Target, the C-terminal domain-containing protein of the chromosomal replication initiator DnaA, from Bacteroidales: MIMINEVSKKTGIPVNDLLGKSRKHEVSCVRQLYYKLLKEKTGFSTAKVAELCSRNHATVLYGIRKVNDMLQIGDKYAVRMWNKIKDLEA

Starting binder, a nanobody (VHH): QVQLQESGGGLVQAGGSLRLSCAASGNTDNIEIMGWYRQAPGKERELVASILSPRYIYYADSVKGRFTISRDNAKNTVYLQMNSLKPEDTAVYYCAAALKDSLAGDDSDEESYAYWGQGTQVTVSS

Folding the sequences together gives this model.
């Protein structure tokens, strides 16, 4: 999985949780930030990101919108986690 | 409950245009994402385009630049403007809607689209 080990290391969220079904806010937030990171760093479509992550396309599209909204309003956790991963390279 | 009704399909020559419409009725306030899928004979259904909002739109590579999805929230209607049609675009086109409650659940649910239209045939002759 592209960059997933680096995301896990920098955020403290285990890879199994990033790929899993946990609905804990901190896990879901980082998982959705990972979708954003993939899309921005690879140029992949949301459909390709969904395929790579074994997710429904609607889930990925919604997740990217949700974290973009959280970043825009300055959500402290989302901003902190994004700042840890935003400069990773594919 | 949400009901989706497609319209605008038909027969058109290659290079022509069609505009599909999908009107949603019923309890529409929970609709978060609307989209278009298509299924050609003997092929699996594929996502063509989807829209959450004007800033969050997806197009399949095969239609990018030729098709435009838009949404009129006042009419609870999604449109697919299909230009420069090719015989390969021949398929039954299905409207689909994903609800906020479904998207707020588990990420792994492949059935996030809870409602589907009956489909409208698009046939592009060479």

The site centered on a helical stretch of the target from H57 to N68. Binder residues E32 and I33 in CDR1, L52 and Y56 in CDR2, and L103 and Y113 in CDR3 lay along it, while framework L47 and CDR2 Y58 met it at target H57. Outside this stretch, binder D107 paired with target R31. Numbering runs sequentially along each chain and follows no antibody scheme.

All structures and binding effects described here were computed, and none were measured. Each mutant was built from the best design so far, called the reference, and compared with it.

The first mutant was E32→Q/R55→L/Y56→R. In the starting binder, E32 rested on target Y62 and formed a salt bridge with R65, and Y56 lay against target I64 and R65 with a hydrogen bond to N68. The binder's R55 had no consistent partner. Together the changes were predicted to destabilize the complex severely, and no reliable binding geometry emerged. Removing a negative charge and adding a positive one near target R65 may have been costly, though the blame could not be assigned to any one change.

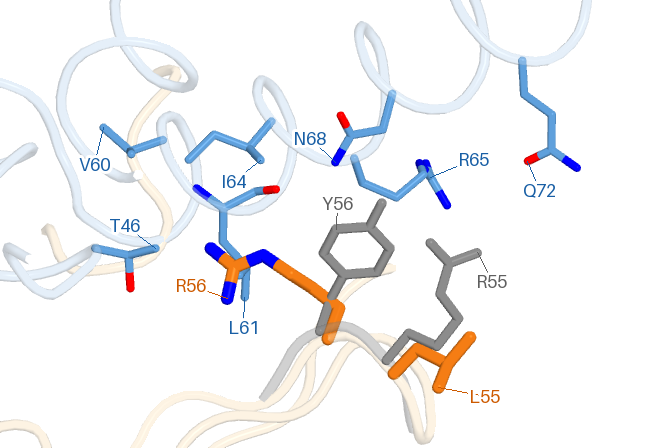
Binder changes Y56→R and R55→L overlaid on the reference pose near target I64, R65 and N68, with old side chains in gray, new ones in orange and target residues in blue. Dashes in these pictures mark polar contacts in a single prediction; the discussion ignores those that don't recur across predictions.

Y56→N altered only the binder tyrosine that touched target I64, R65 and N68. Computed binding went down sharply, and the mutant could not be placed with confidence. Asparagine can form hydrogen bonds, but it probably lacked the reach to meet N68 and the broad surface to cover I64 and the aliphatic stem of R65.

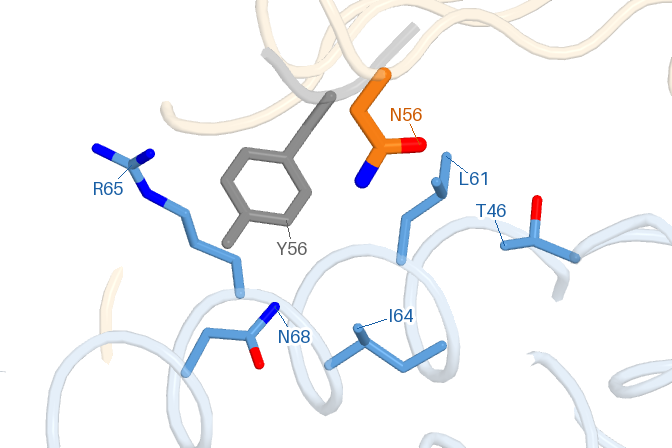
Binder change Y56→N with target L61, I64, R65 and N68.

In CDR1, I33→H replaced an isoleucine that sat against target A58 and L61. This was predicted to be very harmful. The histidine's contacts could not be established, but a polar ring would plausibly fit this small hydrophobic patch poorly, since burying it costs hydrogen bonds to water that those side chains cannot replace.

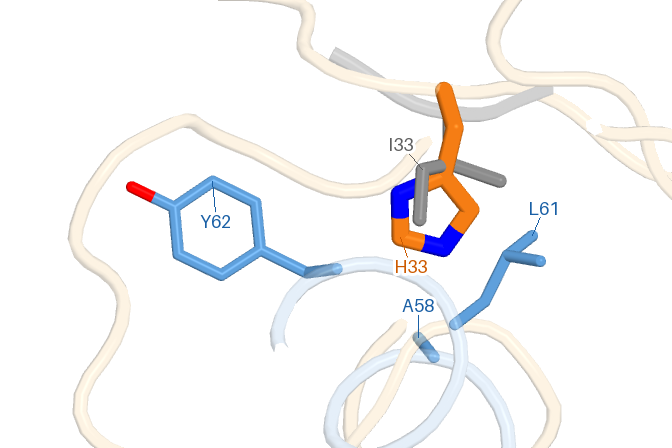
Binder change I33→H overlaid on the reference pose beside target A58, L61 and Y62.

E32→L put a hydrophobic side chain in place of the binder glutamate that leaned on target Y62 and paired with R65. The change was expected to reduce affinity greatly, and it left the binding mode uncertain. Leucine could in principle still lie against a tyrosine ring, which suggested that the missing negative charge was the problem.

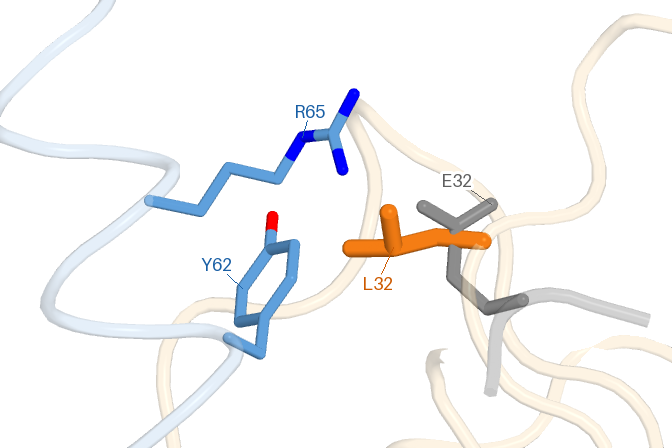
Binder change E32→L with target Y62 and R65.

Y56→D exchanged the CDR2 ring that contacted target I64, R65 and N68 for a short acid. Computed binding went down, though less steeply than with asparagine, and again there was no dependable pose. Attraction to target R65 may have repaid part of the cost of losing the ring.

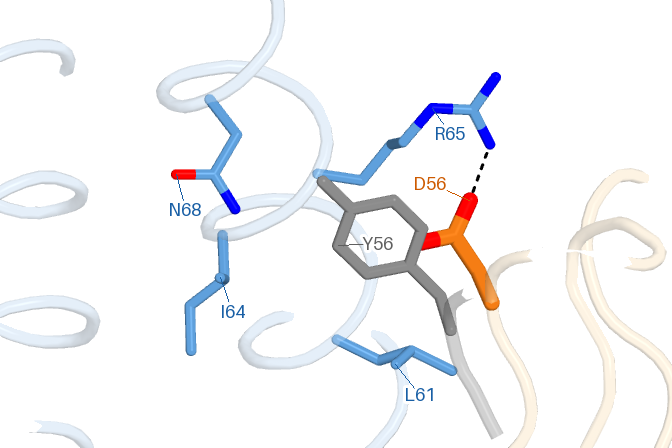
Binder change Y56→D with target L61, I64, R65 and N68.

E32→F introduced an aromatic ring where the binder's glutamate had engaged target Y62 and R65. It was predicted to destabilize the complex strongly, with no trustworthy contacts to inspect. Glutamine, leucine and phenylalanine differ widely, but none can form a salt bridge, so loss of the pairing with R65 was the simplest shared explanation.

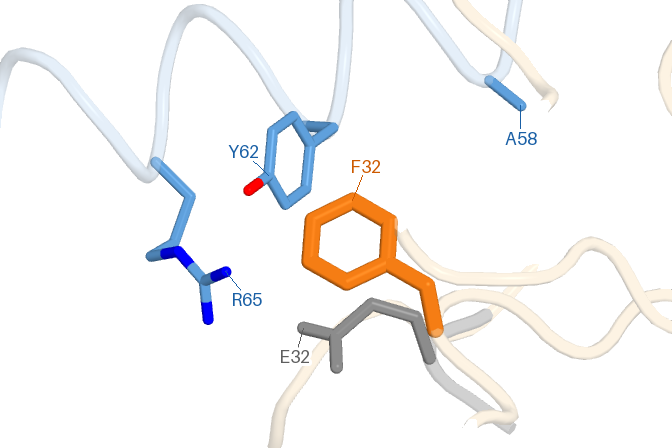
Binder change E32→F overlaid on the reference pose near target A58, Y62 and R65.

Y58→M changed another CDR2 tyrosine, which covered target S45, A47 and H57. A large drop in computed binding followed, and the nanobody's position became unclear. Methionine is hydrophobic but narrow and flexible, and it probably could not stand in for a flat, rigid ring carrying a hydroxyl.

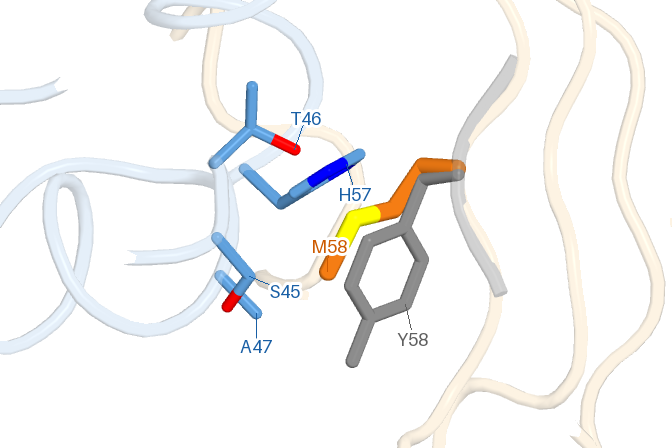
Binder change Y58→M overlaid on the reference pose with target S45, A47 and H57.

Y58→R placed a long, charged side chain at the same spot, facing target S45, A47 and H57. This too was predicted to be highly harmful and gave no reliable structure. Nearby target K48 might have repelled the arginine, but the result with neutral methionine pointed more toward loss of the tyrosine itself.

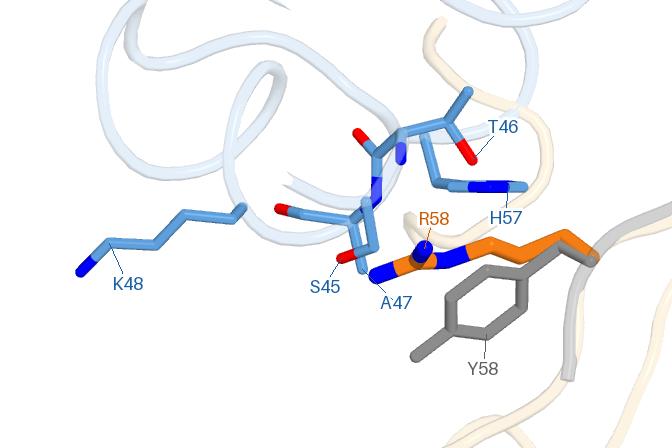
Binder change Y58→R overlaid on the reference pose with target S45, A47, K48 and H57.

Y58→R/D106→K/S112→R combined that replacement with changes in CDR3, where D106 only brushed target R23 and S112 lay at the fringe of target N56, A58 and T59. The combination was expected to reduce affinity by a wide margin, and its contacts were unresolved. Added positive charge seemed ill suited to a site rich in arginine and lysine. However, Y58→R had been very damaging alone, so little could be learned about the other changes.

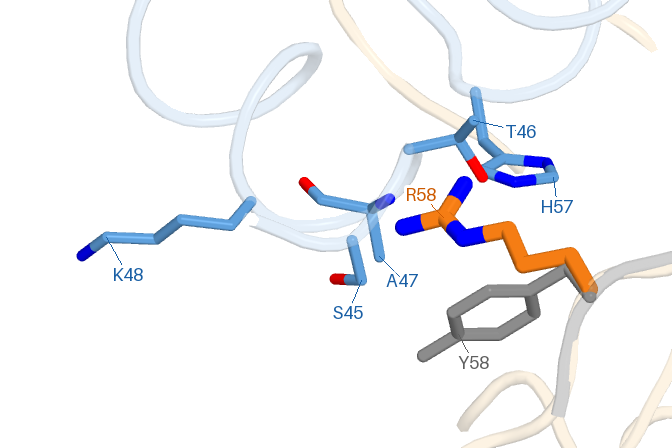
Binder change Y58→R from the triple mutant, overlaid on the reference pose with target S45, A47, K48 and H57.

G105→E/D106→W/D107→Q rewrote a run of CDR3. Binder G105 and D106 had grazed target R23, and D107 had formed the salt bridge with target R31. The mutant was predicted to destabilize the complex and did not yield a convincing pose. Removal of the aspartates, the bulk of tryptophan or the loss of glycine's flexibility could each have contributed.

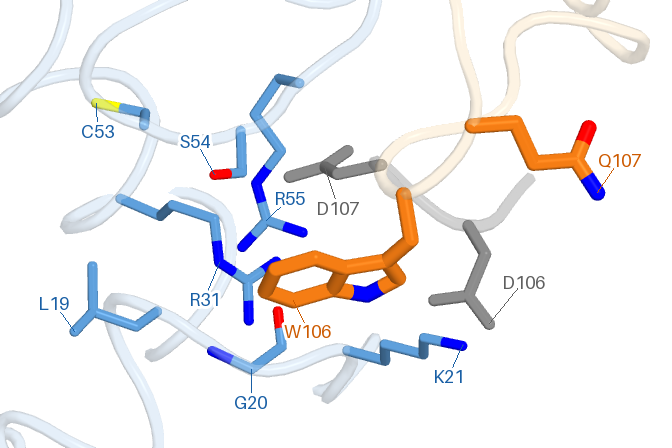
Binder changes D106→W and D107→Q overlaid on the reference pose near target K21, R31 and R55.

I33→L/Y58→F/S108→E touched every CDR. Binder I33 had contacted target A58 and L61, binder Y58 had covered target S45, A47 and H57, and binder S108 had just reached target K21. Computed binding fell steeply, leaving no credible arrangement to examine. The first two changes look conservative, yet isoleucine's branching or tyrosine's hydroxyl may have mattered. The new glutamate could equally have been responsible.

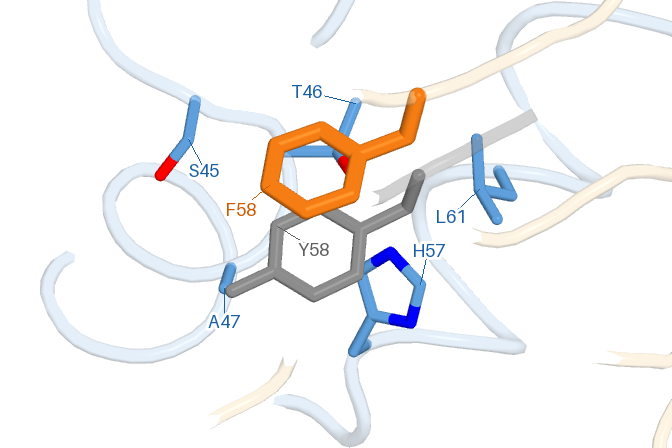
Binder change Y58→F with target S45, A47, H57 and L61.

L103→M swapped the CDR3 leucine nestled against target A58 and Y62 for an unbranched side chain of similar size. The swap was predicted to be harmful. No pose was certain enough to show why, but the result suggested that shape mattered here as well as hydrophobicity.

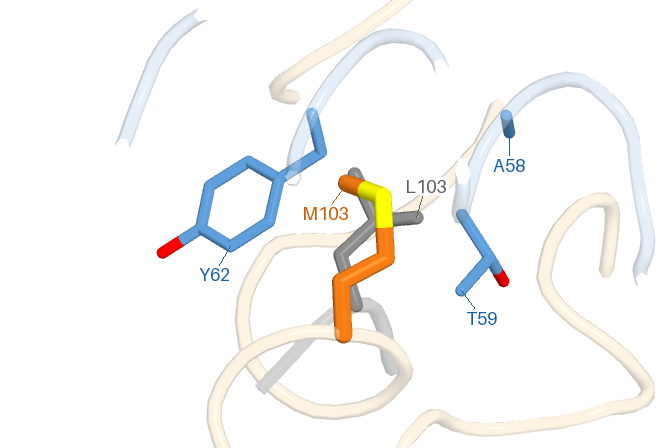
Binder change L103→M with target A58, T59 and Y62.

S108→P replaced the CDR3 serine that made only glancing contact with target K21. This change was predicted to stabilize the complex, and the mutant replaced the starting design as the reference. The proline lay against target K21 and R55. Nearby, binder D106 gained salt bridges with target R31 and R55, along with a backbone hydrogen bond to R55. Proline restricts the backbone, so it may have held the loop in a shape that presented D106 to these arginines while adding contact surface of its own.

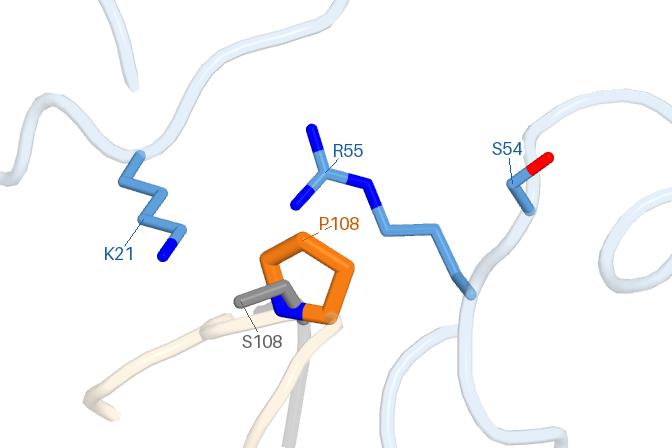
Binder change S108→P with target K21, S54 and R55.

S112→L was made on the reference carrying P108, in which binder S112 touched target N56 and formed hydrogen bonds with N56 and T59. Leucine was expected to reduce affinity and was not kept. It still touched N56, but the hydrogen bonds were gone. Elsewhere, binder S50 and Y113 gained hydrogen bonds to target H57, and Y113 came to rest on that histidine as binder Y58 left it. Binder D106 lost its backbone hydrogen bond to target R55, and binder D107 lost contact with target K21. The serine's hydroxyl probably suited this polar spot better than a larger hydrophobic group did.

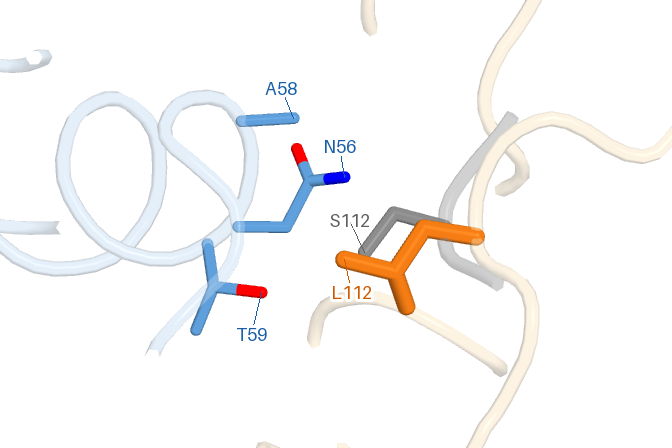
Binder change S112→L with target N56, A58 and T59.

A98→Y, also made on the P108 reference, enlarged a CDR3 alanine that scarcely reached target A58. Computed binding went up, and this mutant became the reference. The new ring lay against target H57 and A58, and binder S50 gained contact and a hydrogen bond with H57. In exchange, binder Y58 left H57, D106 lost its backbone hydrogen bond to target R55, and D107 lost contact with target K21. The same losses and the S50 hydrogen bond had appeared with S112→L, so the likeliest source of the gain was the tyrosine filling space that alanine had left open.

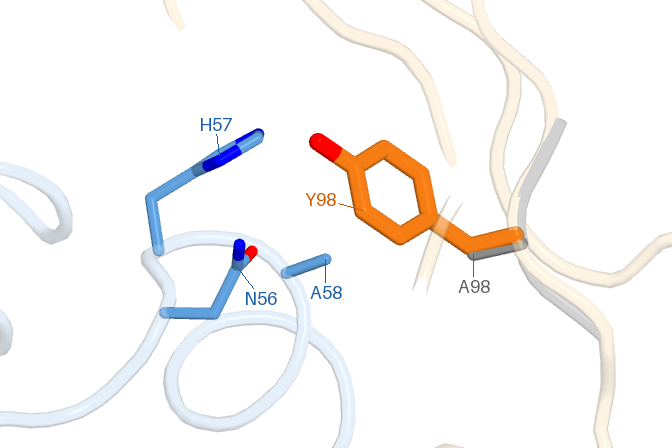
Binder change A98→Y with target N56, H57 and A58.

D29→F/A104→D/G105→L was built on the reference with Y98 and P108. Binder D29 had no persistent contact with the target, while A104 and G105 only skimmed target Y62 and R23, respectively. The set was predicted to be helpful and was carried forward. Binder D104 rested against target Y62, formed a hydrogen bond with it and made a salt bridge with K66, while L105 lay along target R23. Binder D106 added a hydrogen bond to target Y35, and P108 extended its contact to target G20. F29 still had no regular partner, which made the CDR3 changes the more plausible contributors, although none of the three was tested alone.

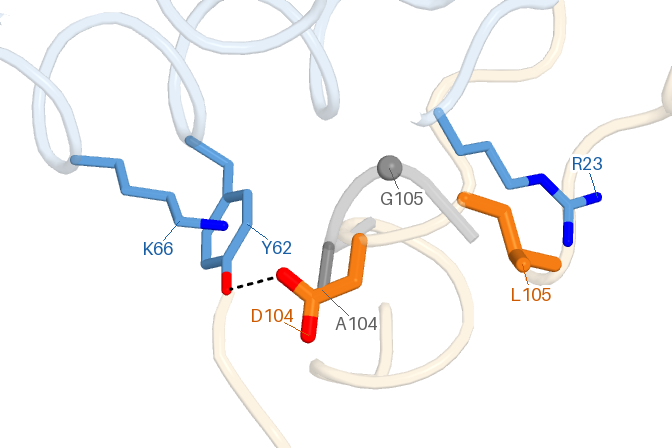
Binder changes A104→D and G105→L with target R23, Y62 and K66.

The best design overall carried D29→F/A98→Y/A104→D/G105→L/S108→P. Its computed binding was far above that of the starting nanobody, and its interface was modelled with confidence.

Final sequence: QVQLQESGGGLVQAGGSLRLSCAASGNTFNIEIMGWYRQAPGKERELVASILSPRYIYYADSVKGRFTISRDNAKNTVYLQMNSLKPEDTAVYYCAAYLKDSLDLDDPDEESYAYWGQGTQVTVSS

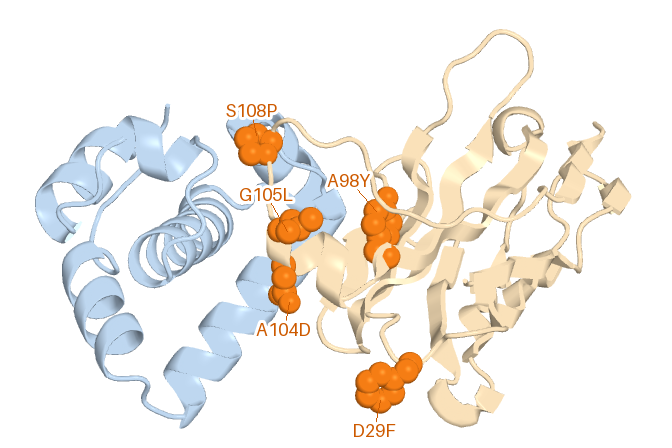
The whole final complex, with the target in pale blue, the binder in pale orange and the side chains that differ from the start as orange spheres.

For this target, the predictions favored keeping the binder's original contacts along the helix. That meant an acid at position 32 for target R65, isoleucine at 33 against target A58 and L61, and leucine at 103 against target A58 and Y62. It also meant tyrosines at 56, reaching target I64, R65 and N68, and at 58, over target S45 and A47. Binder L47, S50 and L52 shared this interface but were never varied.

The predicted gains appeared to come from CDR3 positions that had made little contact at first. The favored design had an aromatic ring at 98 beside target H57, proline at 108 against target G20, K21 and R55, and, tested together, an acid at 104 for target K66 and leucine at 105 along target R23. Aspartates at binder 106 and 109 complemented the basic patch of target R31, R55 and K21. The predictions argued against neutralizing binder E32, replacing Y56 or Y58, reshaping I33 or L103, or trading the small polar S112 for a bulky hydrophobe. Extra positive charge facing this basic surface also looked unfavorable, though it was never tested apart from the loss of an existing contact.